The binder covers one face of the large ribosomal subunit protein uL29 from Parachlamydia, a surface formed by the short helix near the target's N-terminus and the long helix toward its C-terminus. Every effect on binding described here is computed, as is every structure, and none is measured.

Target sequence: MSKARELINQSLDELQASLSDKRKELYALVVAKKNTKKLEKPHRIPSLKKDIARLHTVIHAKTLQEQSQAV

Starting minibinder, 81 residues: HPLSPEEERALVEEEVEFIRAIVIINAVEEIIREAVRLVKRDFRRMSPKARREFYEGLREIEREFPSKRRALELVRRYLAQ

Structure prediction before any mutation:
Amino acid sequence: MSKARELINQSLDELQASLSDKRKELYALVVAKKNTKKLEKPHRIPSLKKDIARLHTVIHAKTLQEQSQAV
Amino acid sequence: HPLSPEEERALVEEEVEFIRAIVIINAVEEIIREAVRLVKRDFRRMSPKARREFYEGLREIEREFPSKRRALELVRRYLAQ
């Protein structure tokens, strides 16, 4: 979804906000699928799960990077 | 659904860009292993041609950032597991 350049340049706060937004969207899609037994955008759930996992990895890497720069 | 040639090319580029970002961040081995685990699922779906393109993408990163050769060796090692 997002280009790697965009992820590198975002602050931890921006990345956490993006993660929160994507988790909210995923929850809404899961609930909608359960209620209607049909999903209009079947590719969106796997795509969101992939985006969430990548964001988590980048956040983890940036957190460790910032810790190594702090005294 | 199977990927079209265009979708497969885009996937390769996306995965190479993700690895590039992780390498640039100066990620430690644990993060590299985590990143490769995510990439490996899509890598297994790639055709032999797409996998060759992915490996060429890694070599391009190494040429751009020679100091990151060790990180890219770890990427290749974890992909082989």

The starting binder's first helix sets Glu14 and Glu15 against target Lys50 and Arg54, and Phe18, Ala21, Ile24 and Ile25 along the neighbouring surface. Its second helix contributes Ile31, Glu34, Leu38 and Asp42. Each step mutates the working design, the best so far, and is judged against it.

Glutamate in place of Ala21 is expected to weaken the complex. The binder's alanine rests against target Ala4, and the variant has no reliable docked position. A long, charged side chain probably fits poorly where small nonpolar groups meet.

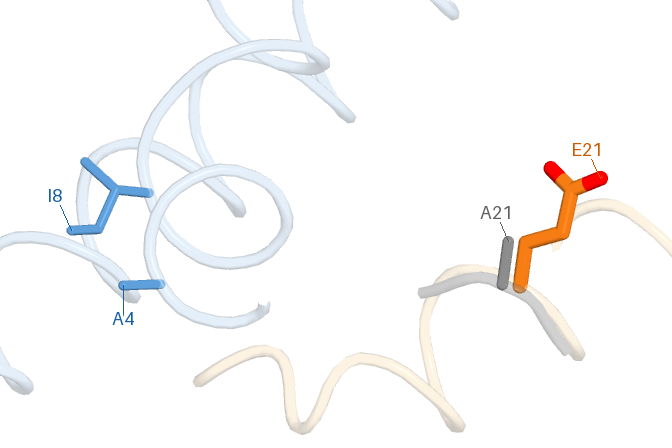
Glutamate in place of Ala21 near target Ala4 and Ile8, with the old side chain gray, the new one orange and target residues blue. Each close-up shows one of several predicted models, with close polar atoms joined by dashes; the description keeps to bonds found in a majority of the models.

For predicted binding, tyrosine in place of Ile25 with leucine in place of Glu34 is very harmful. Ile25 lies against target Ala61 and Lys62, while Glu34 hydrogen-bonds to target Thr57 and His60. The variant cannot be placed with confidence. Tyrosine may be too bulky, and leucine cannot make those hydrogen bonds.

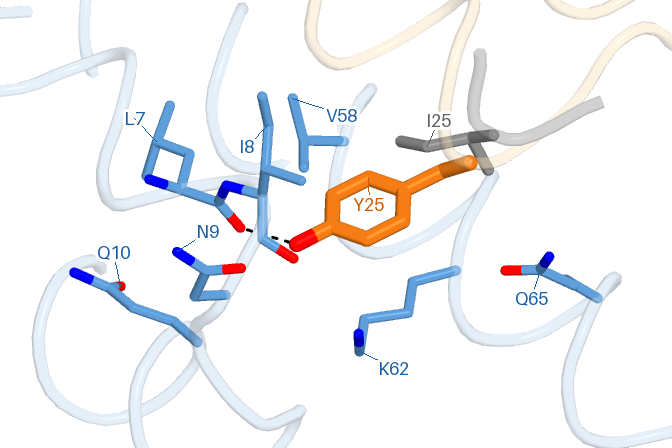
Tyrosine in place of Ile25, with target Ile8, Val58, Lys62 and Gln65.

Isoleucine in place of Glu14 and tyrosine in place of Glu17 likely make a much poorer binder. Glu14 forms salt bridges with target Lys50 and Arg54, whereas Glu17 only grazes target Lys3 and Ala4. No dependable complex emerges, plausibly because both mutations remove negative charge facing a basic surface.

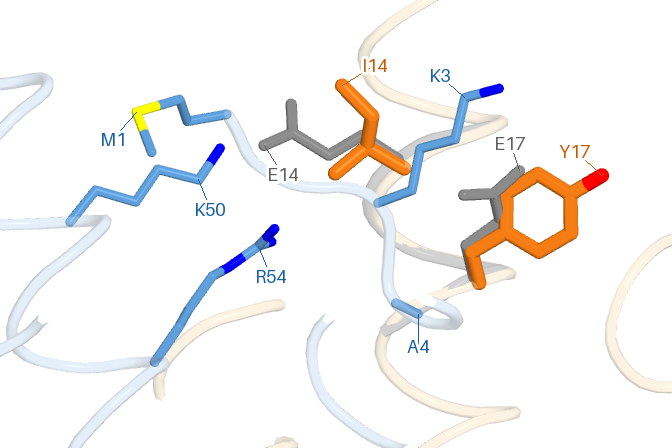
Isoleucine in place of Glu14 and tyrosine in place of Glu17, overlaid on the earlier pose near target Lys3, Lys50 and Arg54.

With valine in place of Ile31, the binder is predicted to bind better. Valine keeps the contacts with target His60 and Ala61 but gives up Leu64. Elsewhere, binder Ile22 gains contact with target Thr57 and Val58, and binder Asp42 pairs with target Arg54. The smaller side chain may let the helices settle closer. This becomes the working design.

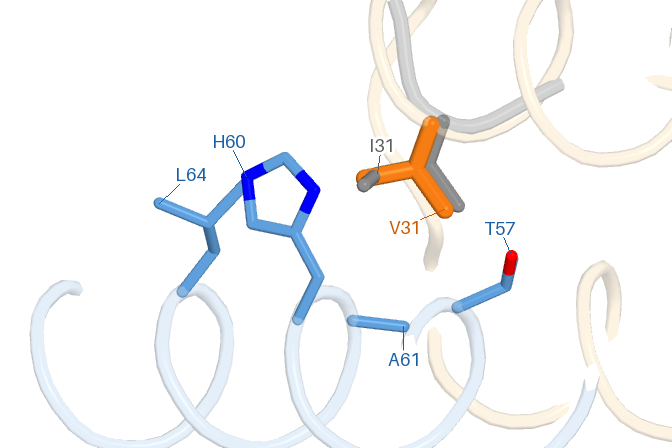
Valine in place of Ile31, with target His60, Ala61 and Leu64.

Tryptophan in place of Glu14 with glycine in place of Val31 is expected to weaken the complex greatly, and its docking is uncertain. Tryptophan cannot form the salt bridges to target Lys50 and Arg54. Glycine offers no side chain to target His60 and Ala61, and tends to loosen helices. Either could be responsible.

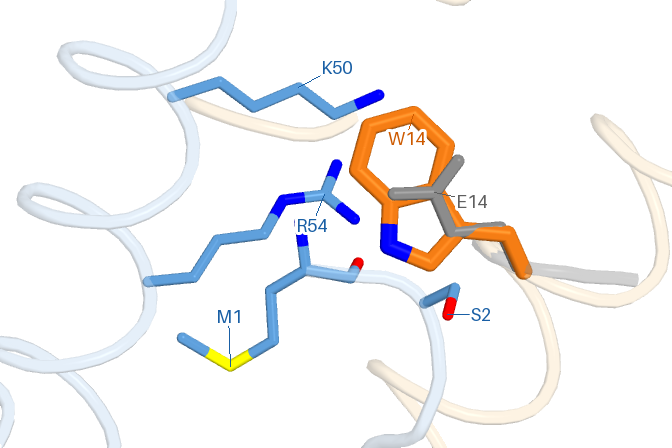
Tryptophan in place of Glu14, overlaid on the earlier pose near target Lys50 and Arg54.

In modelled binding, glutamate in place of Ile22 with aspartate in place of Glu30 does severe harm. Ile22 covers target Thr57 and Val58, and Glu30 leans on target His60. The variant finds no convincing fit, perhaps because it puts a charge on a largely nonpolar patch while shortening the reach toward His60.

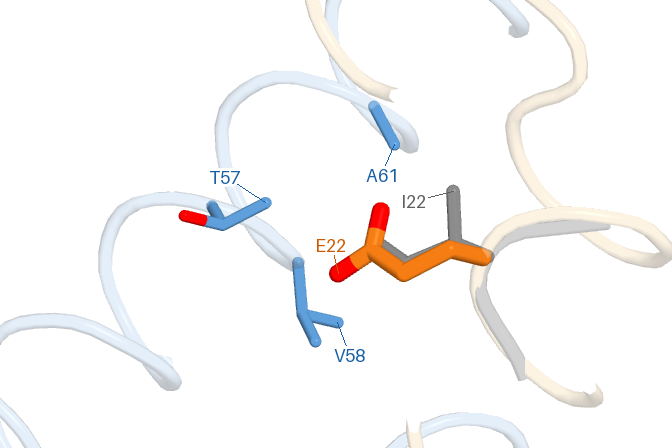
Glutamate in place of Ile22, overlaid on the earlier pose near target Thr57, Val58 and Ala61.

Tyrosine in place of Phe18 and asparagine in place of Glu30 likely give a far weaker binder. Phe18 sits against target Arg54 and Thr57, and the variant's position is unresolved. The added hydroxyl may lack room, though the shorter, uncharged residue beside target His60 could matter as much.

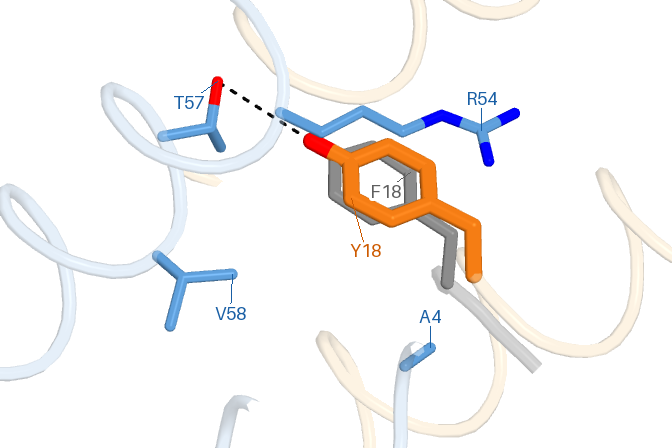
Tyrosine in place of Phe18, with target Arg54, Thr57 and Val58.

If leucine goes in place of Phe18 and glutamate in place of Arg45, predicted binding is much worse. No trustworthy arrangement results. Binder Arg45 has no stable contact with the target, so suspicion falls on losing the flat ring against target Arg54, although the charge reversal could act indirectly.

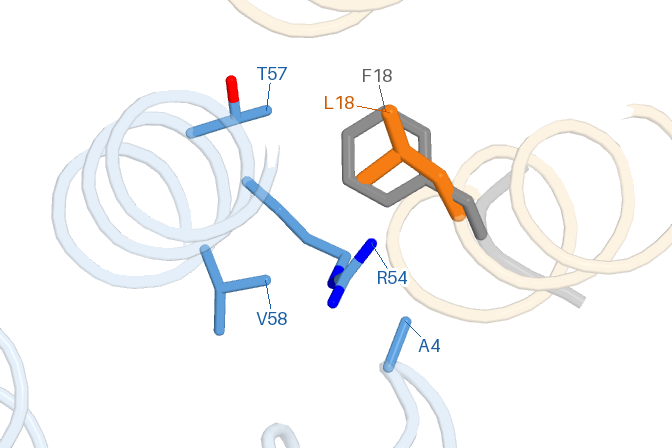
Leucine in place of Phe18, with target Arg54, Thr57 and Val58.

Valine in place of Ile22 with tyrosine in place of Glu30 is expected to weaken the complex sharply. Valine only brushes target Thr57 and no longer reaches Val58. Tyrosine still touches target His60, but binder Glu34 loses its hydrogen bond and packing with Thr57. The loosened hold around Thr57 is a likely cause.

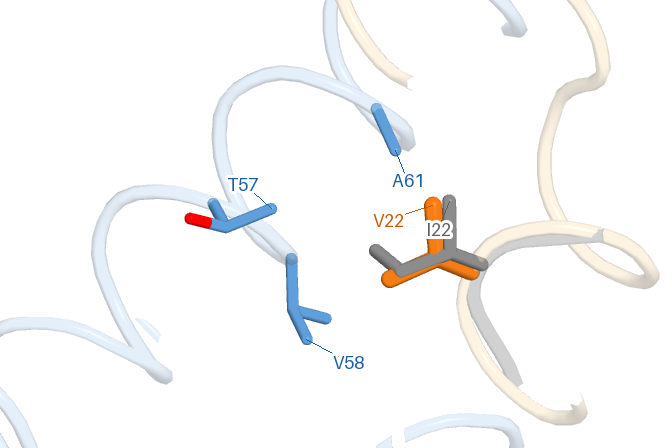
Valine in place of Ile22, with target Thr57, Val58 and Ala61.

For predicted binding, asparagine in place of Val31 is highly damaging. The valine's contacts with target His60 and Ala61 give way to an ill-defined complex. Asparagine is similar in size but polar, which suggests that this spot needs a hydrophobic side chain.

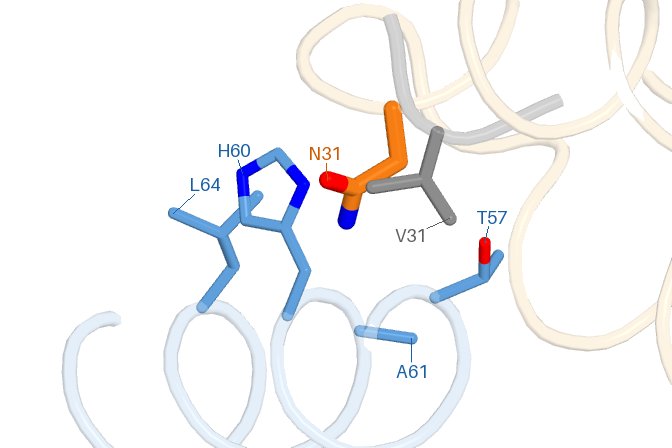
Asparagine in place of Val31, overlaid on the earlier pose near target His60, Ala61 and Leu64.

Lysine in place of Ile22 and isoleucine in place of Val31 likely yield a much poorer binder, with no credible docking. Isoleucine at 31 is compatible with a docked complex in the starting design. The likelier culprit is therefore lysine, which brings a charge to target Thr57 and Val58.

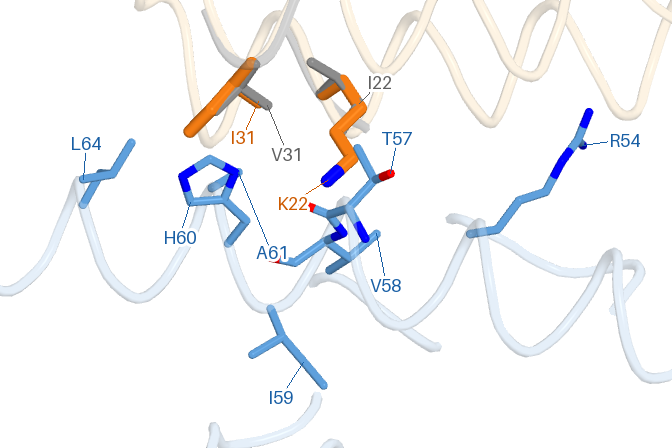
Lysine in place of Ile22 and isoleucine in place of Val31, overlaid on the earlier pose near target Thr57, Val58, His60 and Ala61.

Given leucine in place of Ile25 and methionine in place of Phe43, the binder is expected to bind better. Leucine keeps target Ile8 and Ala61 but loses Lys62 and Gln65, including a backbone hydrogen bond to the latter. Neither residue at 43 steadily touches the target. Binder Glu17 gains packing with target Lys3, and binder Asp42 with target Lys50. These contacts do not clearly explain the gain. Both mutations join the working design.

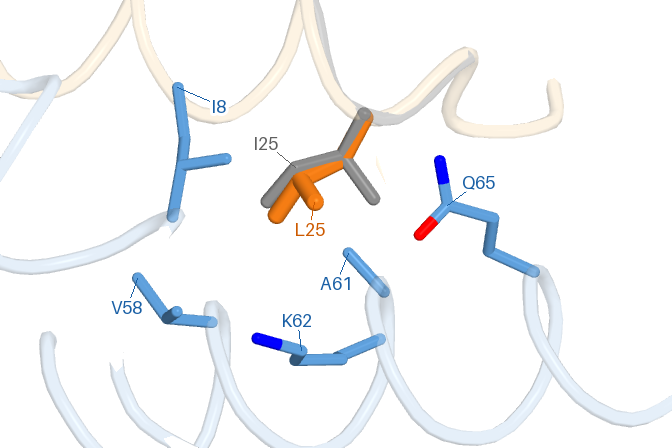
Leucine in place of Ile25, with target Ile8, Ala61, Lys62 and Gln65.

Histidine in place of Phe18, leucine in place of Ile24 and proline in place of Val28 are together expected to strengthen the complex. Histidine keeps a ring against target Arg54 and trades packing with Thr57 and Val58 for a hydrogen bond to Thr57. Leu24 still meets target Ile8, and Pro28, in the binder's loop, rests on target Leu64, which valine hardly reaches. These additions may outweigh the lost salt bridges from binder Glu14 and Glu15 to target Lys50, and Ala21's lost contact with target Leu7. All three carry forward, with the credit shared.

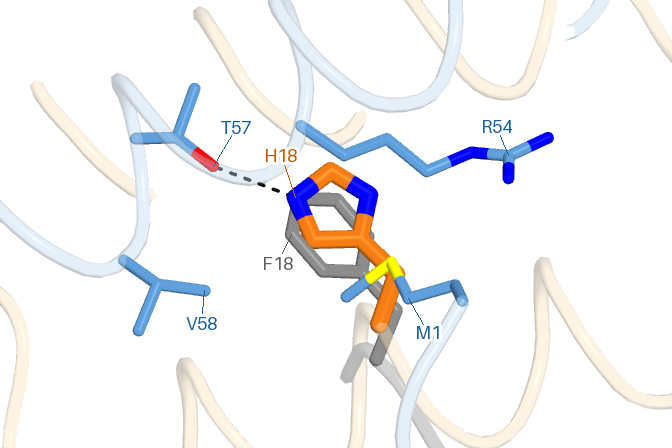
Histidine in place of Phe18, with target Met1, Arg54, Thr57 and Val58.

For computed binding, glutamine in place of Glu15 with phenylalanine in place of Ala27 is very detrimental, leaving no settled pose. Glutamine cannot sustain the salt bridge to target Arg54. Ala27 just skims target Ala61, and a large ring there may hold the proteins apart.

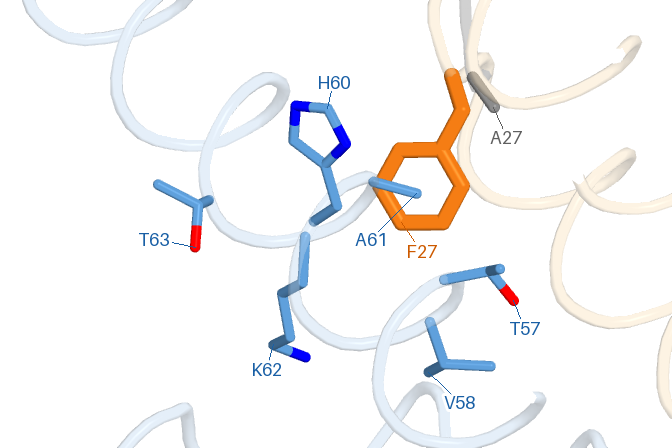
Phenylalanine in place of Ala27, overlaid on the earlier pose near target His60, Ala61 and Lys62.

Threonine in place of Leu25 and asparagine in place of Ala27 likely produce a far poorer binder. Leu25 spans target Ile8 and Ala61, with Ala27 at the edge of Ala61. The variant's placement is doubtful, possibly because both mutations bring polar groups to a nonpolar patch.

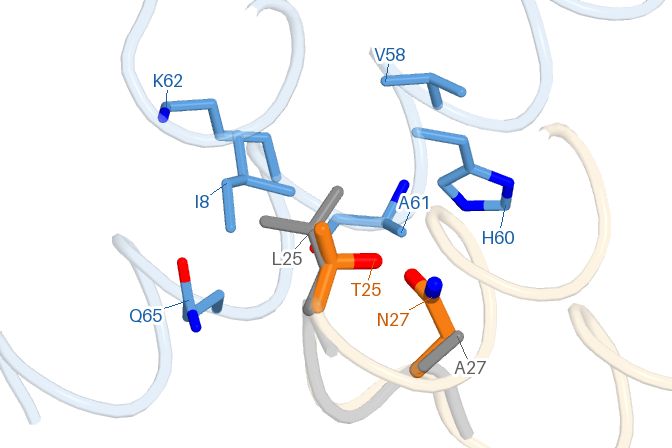
Threonine in place of Leu25 and asparagine in place of Ala27, overlaid on the earlier pose near target Ile8, Val58 and Ala61.

With glutamine in place of Leu11 and aspartate in place of Glu14, predicted binding is better. Position 11 stays peripheral, glancing off target Lys50 and no longer reaching Arg54. Aspartate keeps the salt bridge to target Arg54 and adds contact with Met1, despite approaching the like charge of target Asp51. The shorter acid may fit more snugly, though its effect cannot be separated from the glutamine's. Both enter the working design.

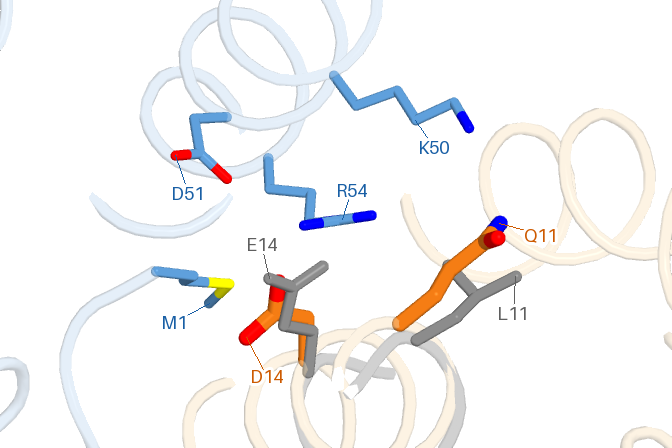
Glutamine in place of Leu11 and aspartate in place of Glu14, with target Met1, Lys50, Asp51 and Arg54.

Leucine in place of Glu15 with arginine in place of Glu17 is expected to weaken the complex substantially. Leucine forfeits the salt bridge to target Arg54. Arginine loses Glu17's contact with target Lys3 and its hydrogen bond to the Ala4 backbone. Binder Asp14 also parts from Arg54, and both Asp14 and His18 leave target Met1. New salt bridges, from binder Arg20 to target Glu6 and binder Asp42 to target Lys50, apparently cannot compensate, nor can Leu25's contact with target Lys62.

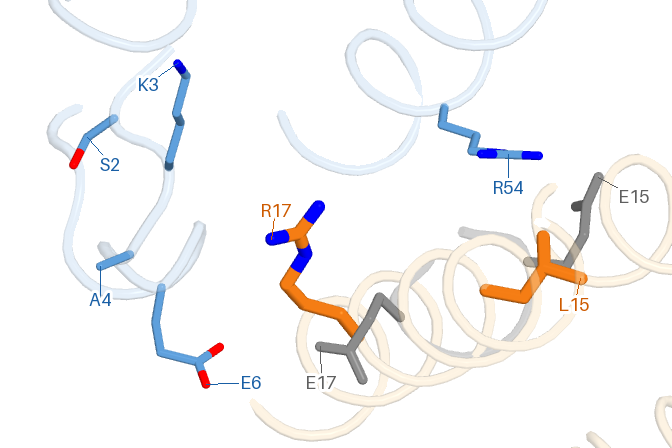
Leucine in place of Glu15 and arginine in place of Glu17, with target Lys3, Ala4, Glu6 and Arg54.

For predicted binding, arginine in place of Glu7, aspartate in place of Ala21 and methionine in place of Glu34 are together very harmful. No reliable complex forms. Glu7 scarcely meets target His43, so the likelier costs are a charge against target Ala4, echoing glutamate at 21, and the loss of Glu34's hydrogen bond to target His60.

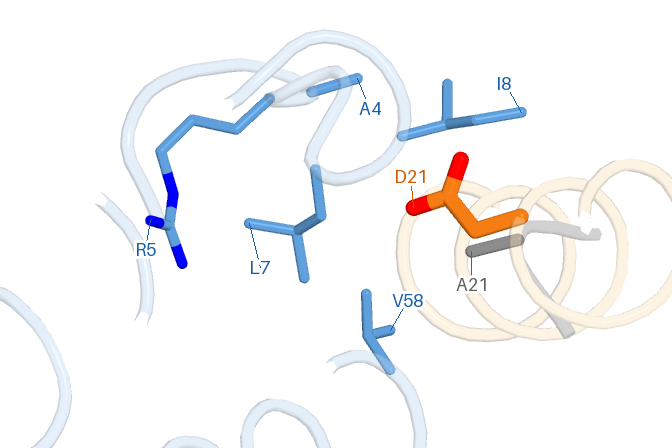
Aspartate in place of Ala21, with target Ala4, Leu7 and Ile8.

Aspartate in place of His18 and serine in place of Glu34 likely make a much weaker binder, and its orientation is unclear. His18 touches target Met1 and Arg54 and hydrogen-bonds to Thr57, while Glu34 links Thr57 and His60. Both replacements are probably too small to preserve that network.

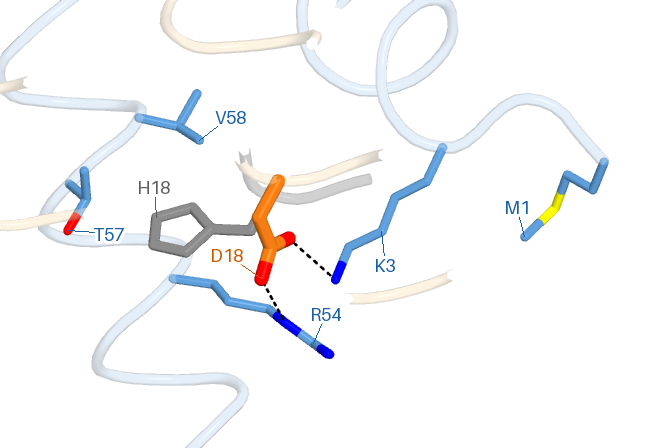
Aspartate in place of His18, with target Met1, Arg54, Thr57 and Val58.

The best design overall carries Gln11, Asp14, His18, Leu24, Leu25, Pro28, Val31 and Met43. It is predicted to bind far better than the start, and its interface is modelled with confidence.

Final sequence: HPLSPEEERAQVEDEVEHIRAIVLLNAPEEVIREAVRLVKRDMRRMSPKARREFYEGLREIEREFPSKRRALELVRRYLAQ

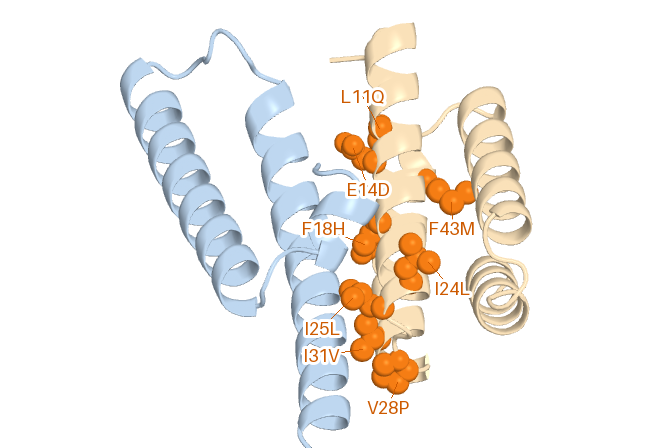
The whole final complex, with the target pale blue, the binder pale orange and side chains that differ from the start as orange spheres.

The predictions favor a binder that surrounds target Arg54 with acids at 14, 15 and 42 and a ring at 18, where histidine also hydrogen-bonds to Thr57. Glutamates at 17 and 34 supply hydrogen bonds to the target's Ala4 backbone and His60. The rest of the face favors closely sized nonpolar residues: Ala21 against target Ala4, Ile22 against Thr57 and Val58, Leu24 and Leu25 against Ile8, Pro28 against Leu64, and Val31 against His60 and Ala61.

The clearest things to avoid are charge at binder position 21 and polarity at 31. Evidence from combined mutations also argues against removing the acids at 14, 15, 17, 30 and 34, charging or shortening Ile22, and putting bulky or polar side chains at 25 and 27.